# Designing a nanobody against a Hymenobacter TUDOR domain protein

A glutamate on one loop of this target offers a binder both a negative charge and a backbone available for hydrogen bonding. The target is the hypervirulence associated protein TUDOR domain-containing protein from Hymenobacter, and the binder is a 115-residue nanobody. All structures and binding outcomes described here were predicted by computer, not measured.

Target sequence: MSKEPRSSTFSVGQRVEASHSNPKYNQRQGPITEKVGGGVYAVRFAERTRTVAKRTVTDPAETKNFKLGSLQLVAAAQAPDGEPGAAVQGTLFG

Starting nanobody: QVQLQESGGGLVQPGGSLRLSCAASGSISGILLMGWYRQPPGKQREWVATIISGGGTNYADSVKGRFAISRDNAKNTVYLQMNDLKPEDTAVYYCNAVDERRESWGQGTQVTVSS

This is the structural model for those sequences.
Amino acid sequence: MSKEPRSSTFSVGQRVEASHSNPKYNQRQGPITEKVGGGVYAVRFAERTRTVAKRTVTDPAETKNFKLGSLQLVAAAQAPDGEPGAAVQGTLFG
Amino acid sequence: QVQLQESGGGLVQPGGSLRLSCAASGSISGILLMGWYRQPPGKQREWVATIISGGGTNYADSVKGRFAISRDNAKNTVYLQMNDLKPEDTAVYYCNAVDERRESWGQGTQVTVSS
Repeated sequence: MSKEPRSSTFSVGQRVEASHSNPKYNQRQGPITEKVGGGVYAVRFAERTRTVAKRTVTDPAETKNFKLGSLQLVAAAQAPDGEPGAAVQGTLFG
Repeated sequence: QVQLQESGGGLVQPGGSLRLSCAASGSISGILLMGWYRQPPGKQREWVATIISGGGTNYADSVKGRFAISRDNAKNTVYLQMNDLKPEDTAVYYCNAVDERRESWGQGTQVTVSS
């Protein structure tokens, strides 16, 4: 049998993978952005693409809430190459 | 896309200190959070610390009380102050940023804690 410890809580910043019946959310990874309360966590998903029946489907970036039991800690994802950014003028966080 | 450049890694004795820097450029006004991860030799990359746009910080249990994440918004830089360093802190440290669409990673900076 598995010897995995199960986490009883998560911290903001930890990376998780979600389990969900909707393919838009299933096996999607991202950092926890908020402890909403009552065992519920907000997770930020970056934009992703996937192939379904040889078609490309884009799942947009979004924040979605999950219960603890729907989340599992994961190793950090590989950084993708980005598109050219908007103007570089601005301040961090703002 | 956001570009990230880490610096500040090096060789240090146990009990010593280092300060890592992560300079952000590009589309930085949309960044929601930034953080540090590390990959020890032969292990998976693990989360270390996060700072969110509202200023909140969180740490892995293994570094609480020894590491501090902070930011200087005028320099578009996030820092990781590492104190009381231990051999198990030896790793390549990676900066990460999550913006409205994507995640970005730096190239990593080596931290080696050894006598």

Residues are numbered sequentially along each chain, not by antibody convention. In the starting model, that glutamate, the target's Glu47, met Arg101 in the binder's CDR3 loop. The binder's framework lay against the target's Gly13 and Ala76, while CDR1 reached Pro31, Arg44 and the C-terminal tail of the target. Mutations always refer to the binder, and each variant was made from and compared with the parent, the best design up to that point.

## 1. Changes in CDR2 and CDR3

Ile52Leu/Gly56Ser/Arg101Pro ranked far worse than the starting design and gave no reliable pose. The binder's Ile52 and Gly56 had made little or no contact, but Arg101 had formed a salt bridge and a backbone hydrogen bond with the target's Glu47. Proline has neither a charge nor a backbone NH, making it the likeliest cause.

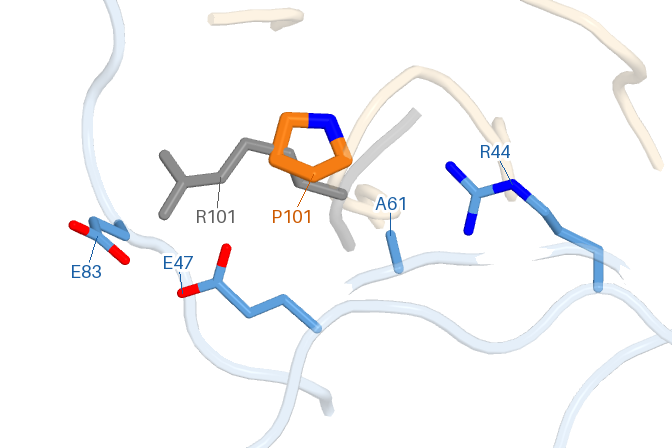
Arg101Pro near the target's Arg44, Glu47 and Ala61, with the old side chain in gray, the new one in orange and target residues in blue. Here and below, any dashes link polar atoms that lie close in one sampled model; the discussion ignores those that don't recur across predictions.

## 2. Positions facing the target's arginines

Leu32Tyr/Glu100Arg/Glu103Pro scored far below the parent, and its placement was uncertain. The binder's Leu32 had rested against the target's Arg44, to which Glu100 made a backbone hydrogen bond, and Glu103 had paired with the target's Arg15. Removing acids and adding a positive charge near these arginines may have been unfavorable.

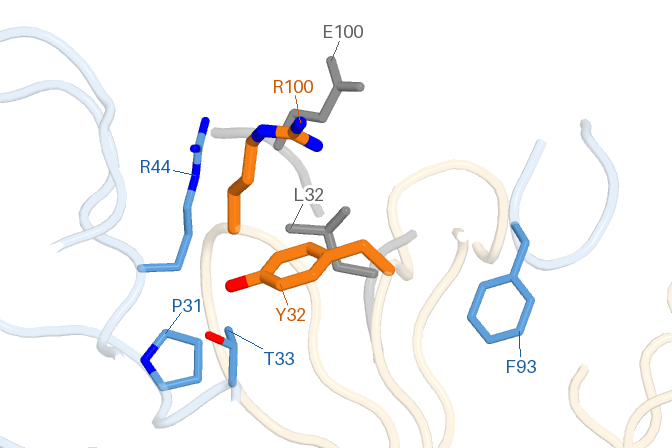
Leu32Tyr and Glu100Arg with the target's Pro31, Thr33 and Arg44.

## 3. Around the target's Pro31

Leu33Asp/Ile51Lys/Val98Ser was predicted to weaken binding greatly, leaving no dependable model of the complex. Both Leu33 and Val98 of the binder had packed against the target's Pro31, whereas Ile51 only grazed the target's Phe93. Aspartate and serine probably cover a nonpolar proline ring poorly, though the lysine could also have contributed.

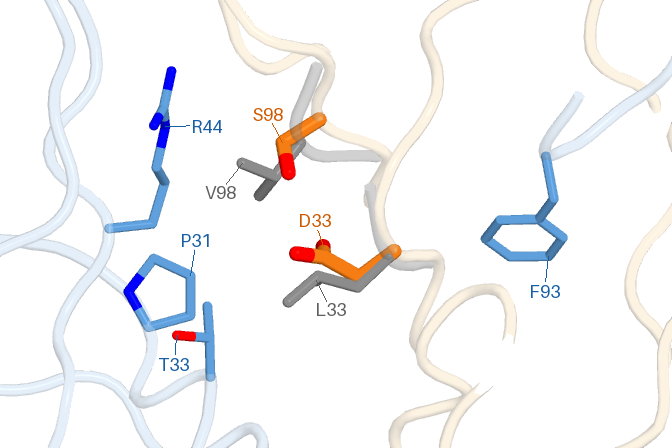
Leu33Asp and Val98Ser overlaid on the parent's pose, beside the target's Pro31, Thr33 and Arg44.

## 4. The start of CDR1

Gly26Phe ranked about level with the parent and was not kept. The glycine had brushed the target's Ala86 to Val88, and the phenylalanine found no lasting partner. As the pose shifted, the binder's Ile28 lost the target's Gly90 and Thr91, and Ile31 lost Phe93, suggesting that these tail contacts contributed little.

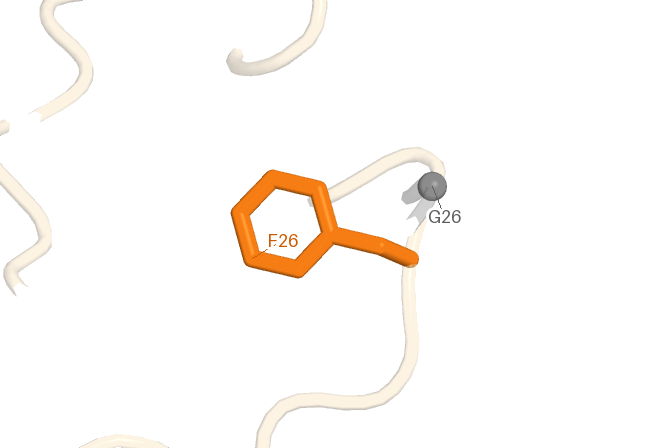
Gly26Phe with the old binder overlaid on the new pose and no target residue near enough to draw.

## 5. Positions 50, 101 and 104

Thr50His/Arg101Ile/Ser104Trp ranked far worse, with no trustworthy pose. The binder's Thr50 had sat against the target's Gly13, where a ring may not fit, and isoleucine could not reproduce Arg101's salt bridge to the target's Glu47. Ser104 had no stable contact to lose.

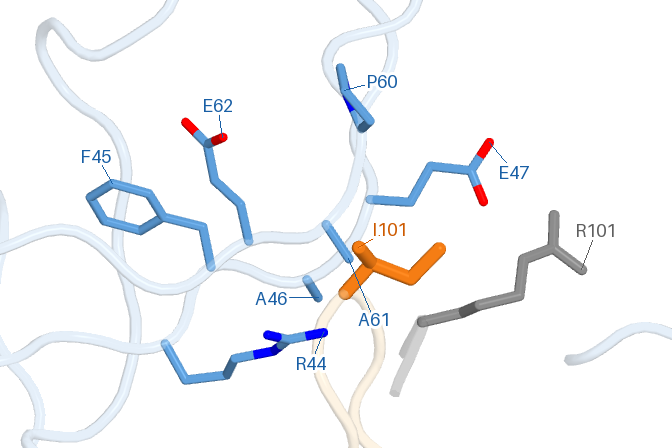
Arg101Ile overlaid on the parent's pose, near the target's Arg44, Ala46 and Glu47.

## 6. Along CDR1

Gly26Met/Ser29Gly/Leu33Phe was predicted to impair binding. The binder's Phe33 kept leucine's contact with the target's Pro31 and also reached Thr33, while Met26 and Gly29 made no consistent contact. The pose moved and shed the same tail contacts as in variant 4, where that loss was harmless, so the contacts do not explain the decline.

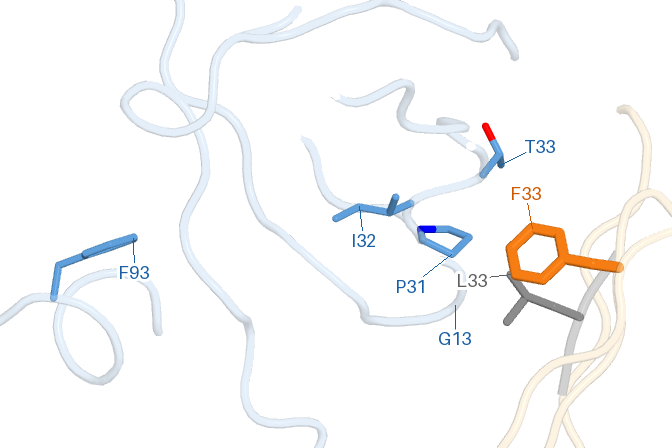
Leu33Phe beside the target's Pro31, Ile32 and Thr33.

## 7. Positions 31, 33 and 100

Ile31Tyr/Leu33Val/Glu100Asn scored far below the parent and could not be placed with confidence. The binder's Ile31 had packed against the target's Leu92 and Phe93, and Glu100 had bonded through its backbone to Arg44. The shorter valine at binder position 33 may have fallen short of the target's Pro31, but the mutations were not separated.

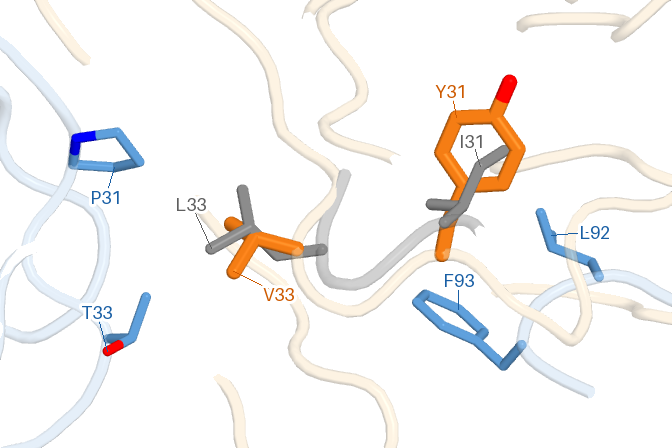
Leu33Val and Ile31Tyr overlaid on the parent's pose, with the target's Pro31, Leu92 and Phe93.

## 8. Position 53 in CDR2

Ser53Phe ranked worse than the parent. The serine had packed against the target's Phe93, and the new ring, perhaps too large for the space, held no stable contact. A new hydrogen bond from the binder's Arg45 to the backbone of the target's Ala77 was evidently not enough to compensate.

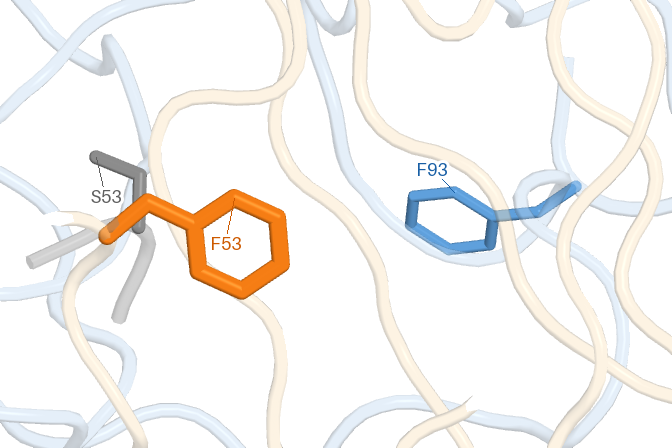
Ser53Phe and the target's Phe93.

## 9. Position 50 in CDR2

Thr50Tyr was predicted to weaken binding sharply, and no reliable pose remained. The threonine had lain against the target's Gly13. Because glycine has no side chain, a partner can come very close to its backbone, and tyrosine probably needed more room than that arrangement allowed.

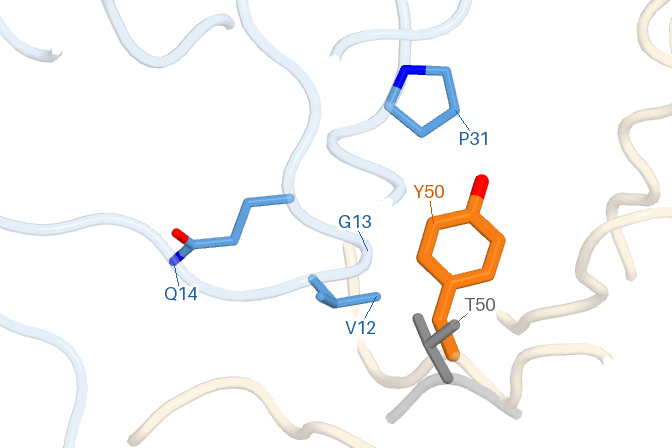
Thr50Tyr against the target's Val12, Gly13 and Gln14.

## 10. Positions 32, 34 and 50

Leu32Ile/Met34Gln/Thr50Ile scored below the parent, with an uncertain pose. The binder's Met34 had packed against the target's Leu92 and Phe93, a nonpolar setting less suited to glutamine. The isoleucines also changed the shapes presented to the target's Arg44 and Gly13, so no single cause can be assigned.

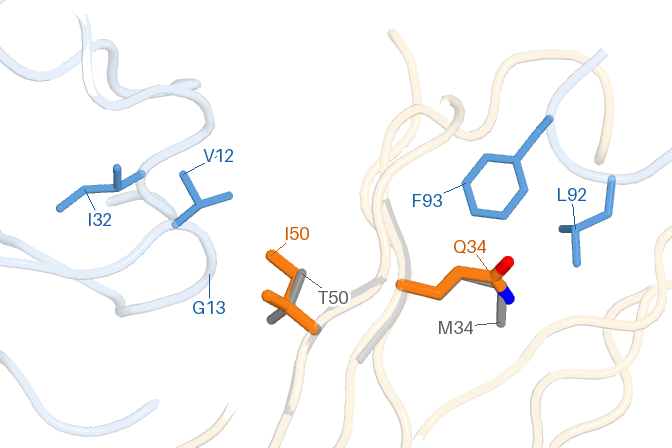
Thr50Ile and Met34Gln overlaid on the parent's pose, with the target's Gly13, Leu92 and Phe93.

## 11. Position 32 in CDR1

Leu32Pro ranked far worse and yielded no credible pose. Leucine had packed against the target's Arg44, whose long side chain offers nonpolar surface as well as charge. Proline reaches less far and restricts the backbone, so it may have both removed that packing and distorted CDR1.

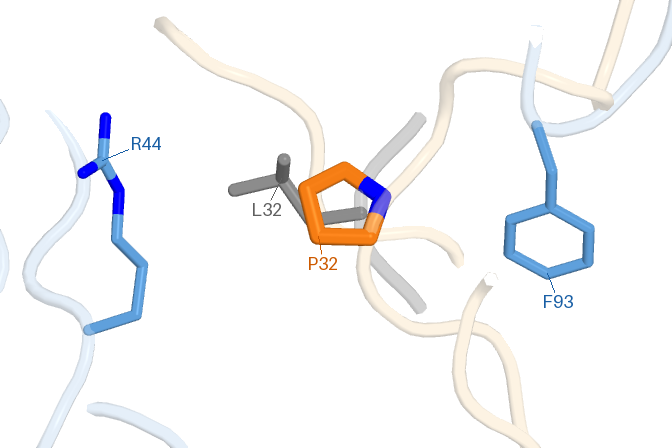
Leu32Pro overlaid on the parent's pose, near the target's Arg44 and Phe93.

## 12. The end of CDR3

Ser104Lys left predicted binding essentially unchanged, and the parent stayed. The serine had no regular partner, and the lysine only grazed the target's Glu83. The binder's Arg102 gained a salt bridge to the target's Glu47 without benefit, perhaps because exposed charge pairs compete with water.

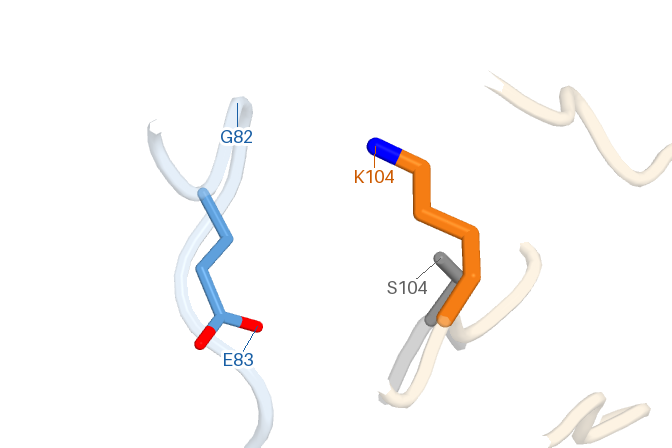
Ser104Lys near the target's Gly82 and Glu83.

## 13. A change in each CDR

Gly26Tyr/Ile52Met/Arg102Trp ranked better and became the parent. The binder's Met52 packed against the target's Val12 and Thr33, and Trp102 against Glu47, where the old side chains had made only glancing contact. Tyr26 found no stable partner.

The pose shifted, giving up the same tail contacts as in variant 4. The binder's Arg101 added packing against the target's Glu47, Gln44 reached the target's Ala77, and Arg45 formed a backbone hydrogen bond with the target's Ala76. Fuller packing plausibly explains the gain, though no one mutation can be credited.

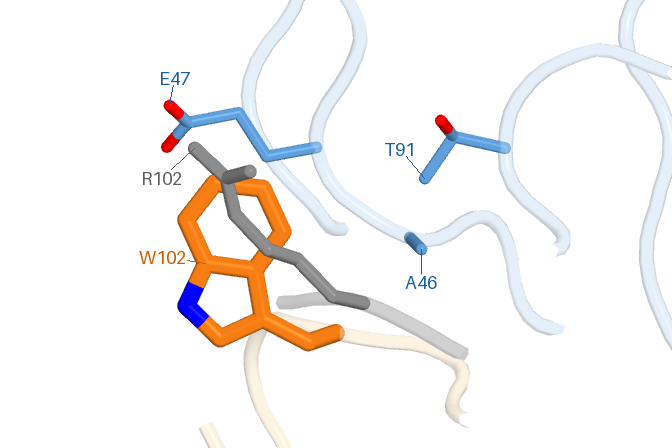
Arg102Trp near the target's Ala46 and Glu47, with the old binder overlaid on the new pose.

## 14. Positions 58, 99 and 101

Asn58Gln/Asp99His/Arg101Gln scored far below the new parent and had no dependable pose. The binder's Asn58 had packed against the target's Val12, and Asp99 had lightly touched the target's Arg44. Glutamine at 101 can form hydrogen bonds but no salt bridge, which again suggests a role for the charge facing the target's Glu47.

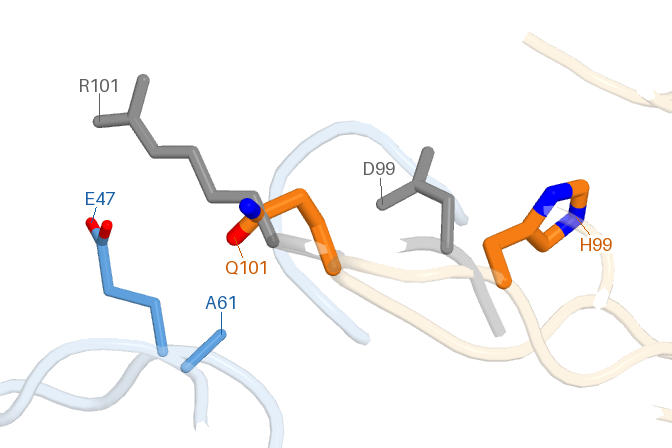
Arg101Gln and Asp99His with the target's Glu47 and Ala61.

## 15. Positions 58, 100 and 102

Asn58Tyr/Glu100Gln/Trp102Tyr was predicted to improve binding, and all three mutations were carried forward. The binder's Tyr58 kept the contact with the target's Val12, possibly covering it better, and Gln100 kept the backbone hydrogen bond to the target's Arg44. Tyr102 only skimmed the target's Ala46 and Glu47.

In the shifted pose, the binder's Trp47 regained a hydrogen bond to the backbone of the target's Gly13, while Gln44 lost the target's Ala77. The source of the gain remained unclear.

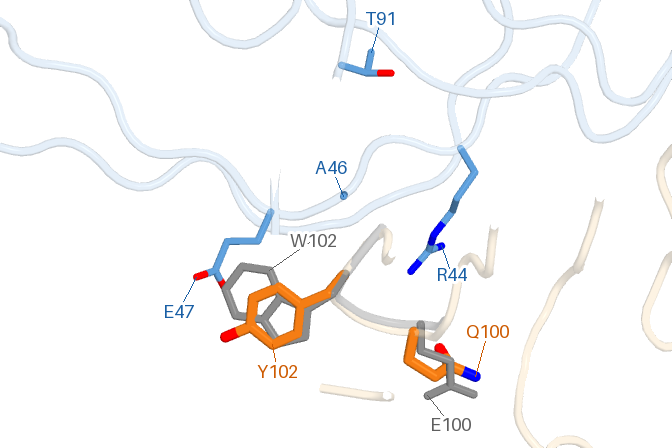
Glu100Gln and Trp102Tyr with the target's Arg44, Ala46 and Glu47.

## 16. Positions 32, 99 and 101

Leu32Gln/Asp99Arg/Arg101Leu ranked far worse. Although the pose moved, the binder's Gln32 still packed against the target's Arg44, and Arg99 touched it lightly. Leu101 preserved the backbone hydrogen bond to the target's Glu47 but lost the salt bridge and packing. That loss is a likely cause, although repulsion between binder Arg99 and target Arg44 may have added to it.

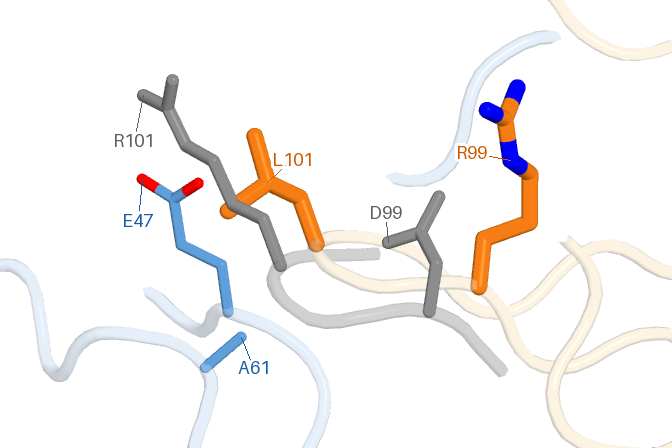
Arg101Leu and Asp99Arg with the target's Glu47 and Ala61.

## 17. Position 98 in CDR3

Val98His was predicted to strengthen binding and became the parent. Histidine packed against the target's Pro31, as valine had, and the pose shifted. No new contact accounts for the gain, but a flat imidazole ring may fit the proline ring better than a branched side chain does.

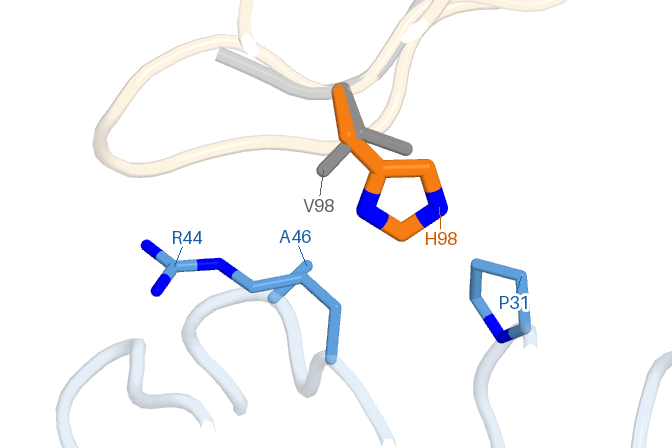
Val98His near the target's Pro31 and Arg44, with the old binder overlaid on the new pose.

## 18. Positions 58, 101 and 103

Tyr58His/Arg101His/Glu103Lys scored far below the parent, and its pose was unreliable. At binder position 101, a short and mostly neutral histidine replaced the partner of the target's Glu47, while Lys103 put a like charge where glutamate had paired with the target's Arg15. Both salt bridges were probably lost, and His58 may have covered the target's Val12 less well.

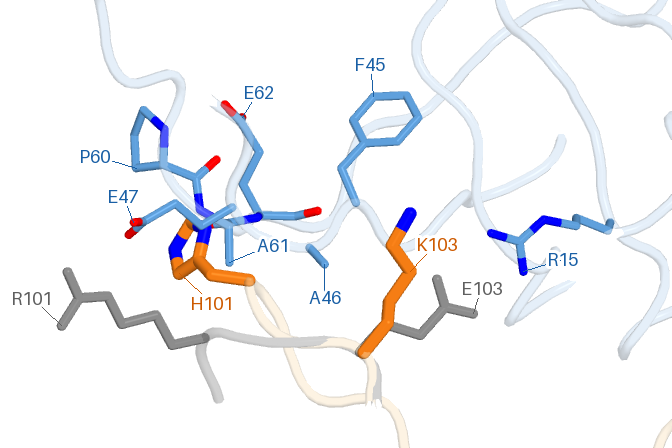
Arg101His and Glu103Lys overlaid on the parent's pose, with the target's Arg15 and Glu47.

## 19. Position 102 in CDR3

Tyr102Ile ranked worse and was not kept. Tyrosine had lightly touched the target's Ala46 and Glu47, whereas isoleucine brushed only Ala46 in a shifted pose. So small a contact change explains little, though an aromatic side chain may better support this part of the loop.

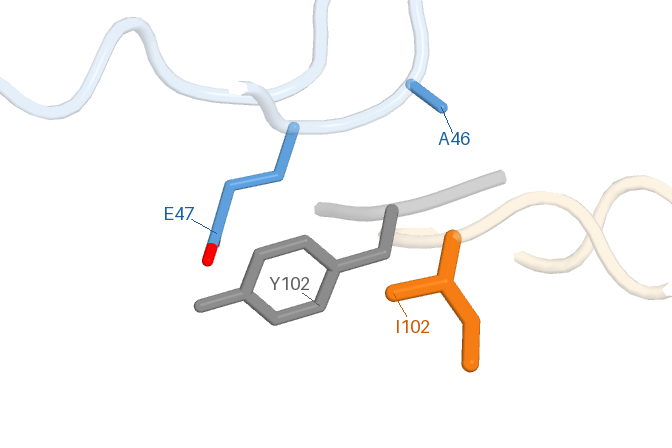
Tyr102Ile beside the target's Ala46 and Glu47.

## What the predictions favor

The best design was variant 17, which ranked far better than the start and had a confidently modelled interface. It carried Gly26Tyr/Ile52Met/Asn58Tyr/Val98His/Glu100Gln/Arg102Tyr.

Final nanobody: QVQLQESGGGLVQPGGSLRLSCAASYSISGILLMGWYRQPPGKQREWVATIMSGGGTYYADSVKGRFAISRDNAKNTVYLQMNDLKPEDTAVYYCNAHDQRYESWGQGTQVTVSS

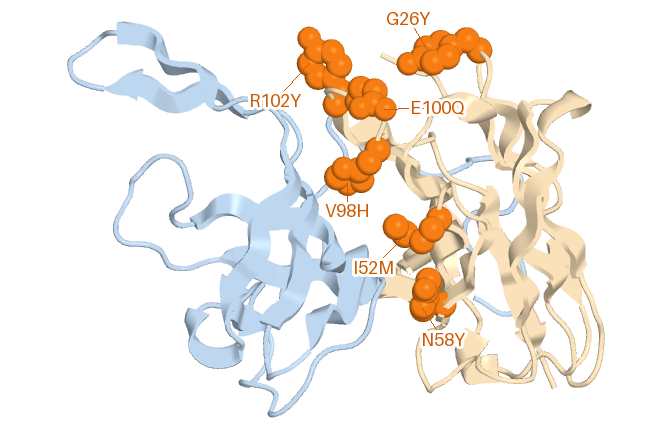
The final complex, with the target in pale blue, the binder in pale orange and side chains that differ from the start as orange spheres.

The predictions favor keeping the binder's Arg101 against the target's Glu47 and its Glu103 against the target's Arg15. Every variant replacing either ranked far worse, although each carried other mutations too. Binder position 100 bonded to the target's Arg44 through its backbone, and glutamine served there without a charge.

Around these polar contacts, the models favor close packing: binder Leu32 on target Arg44, Leu33 and His98 on Pro31, Met52 on Thr33, and Tyr58 on Val12. An aromatic residue at binder position 102 was preferred to isoleucine. The unmutated framework supplied the rest, with binder Trp47 on target Gly13 and Gln14, and binder Tyr37, Gln44, Arg45 and Trp105 along target Ala75 to Gln78. The target's C-terminal tail was no longer among the main contacts.

The predictions argue most directly against bulky rings at binder positions 50 and 53 and proline at 32. With less certainty, they also disfavor small polar residues over the target's Pro31 and added positive charge facing its Arg15 or Arg44.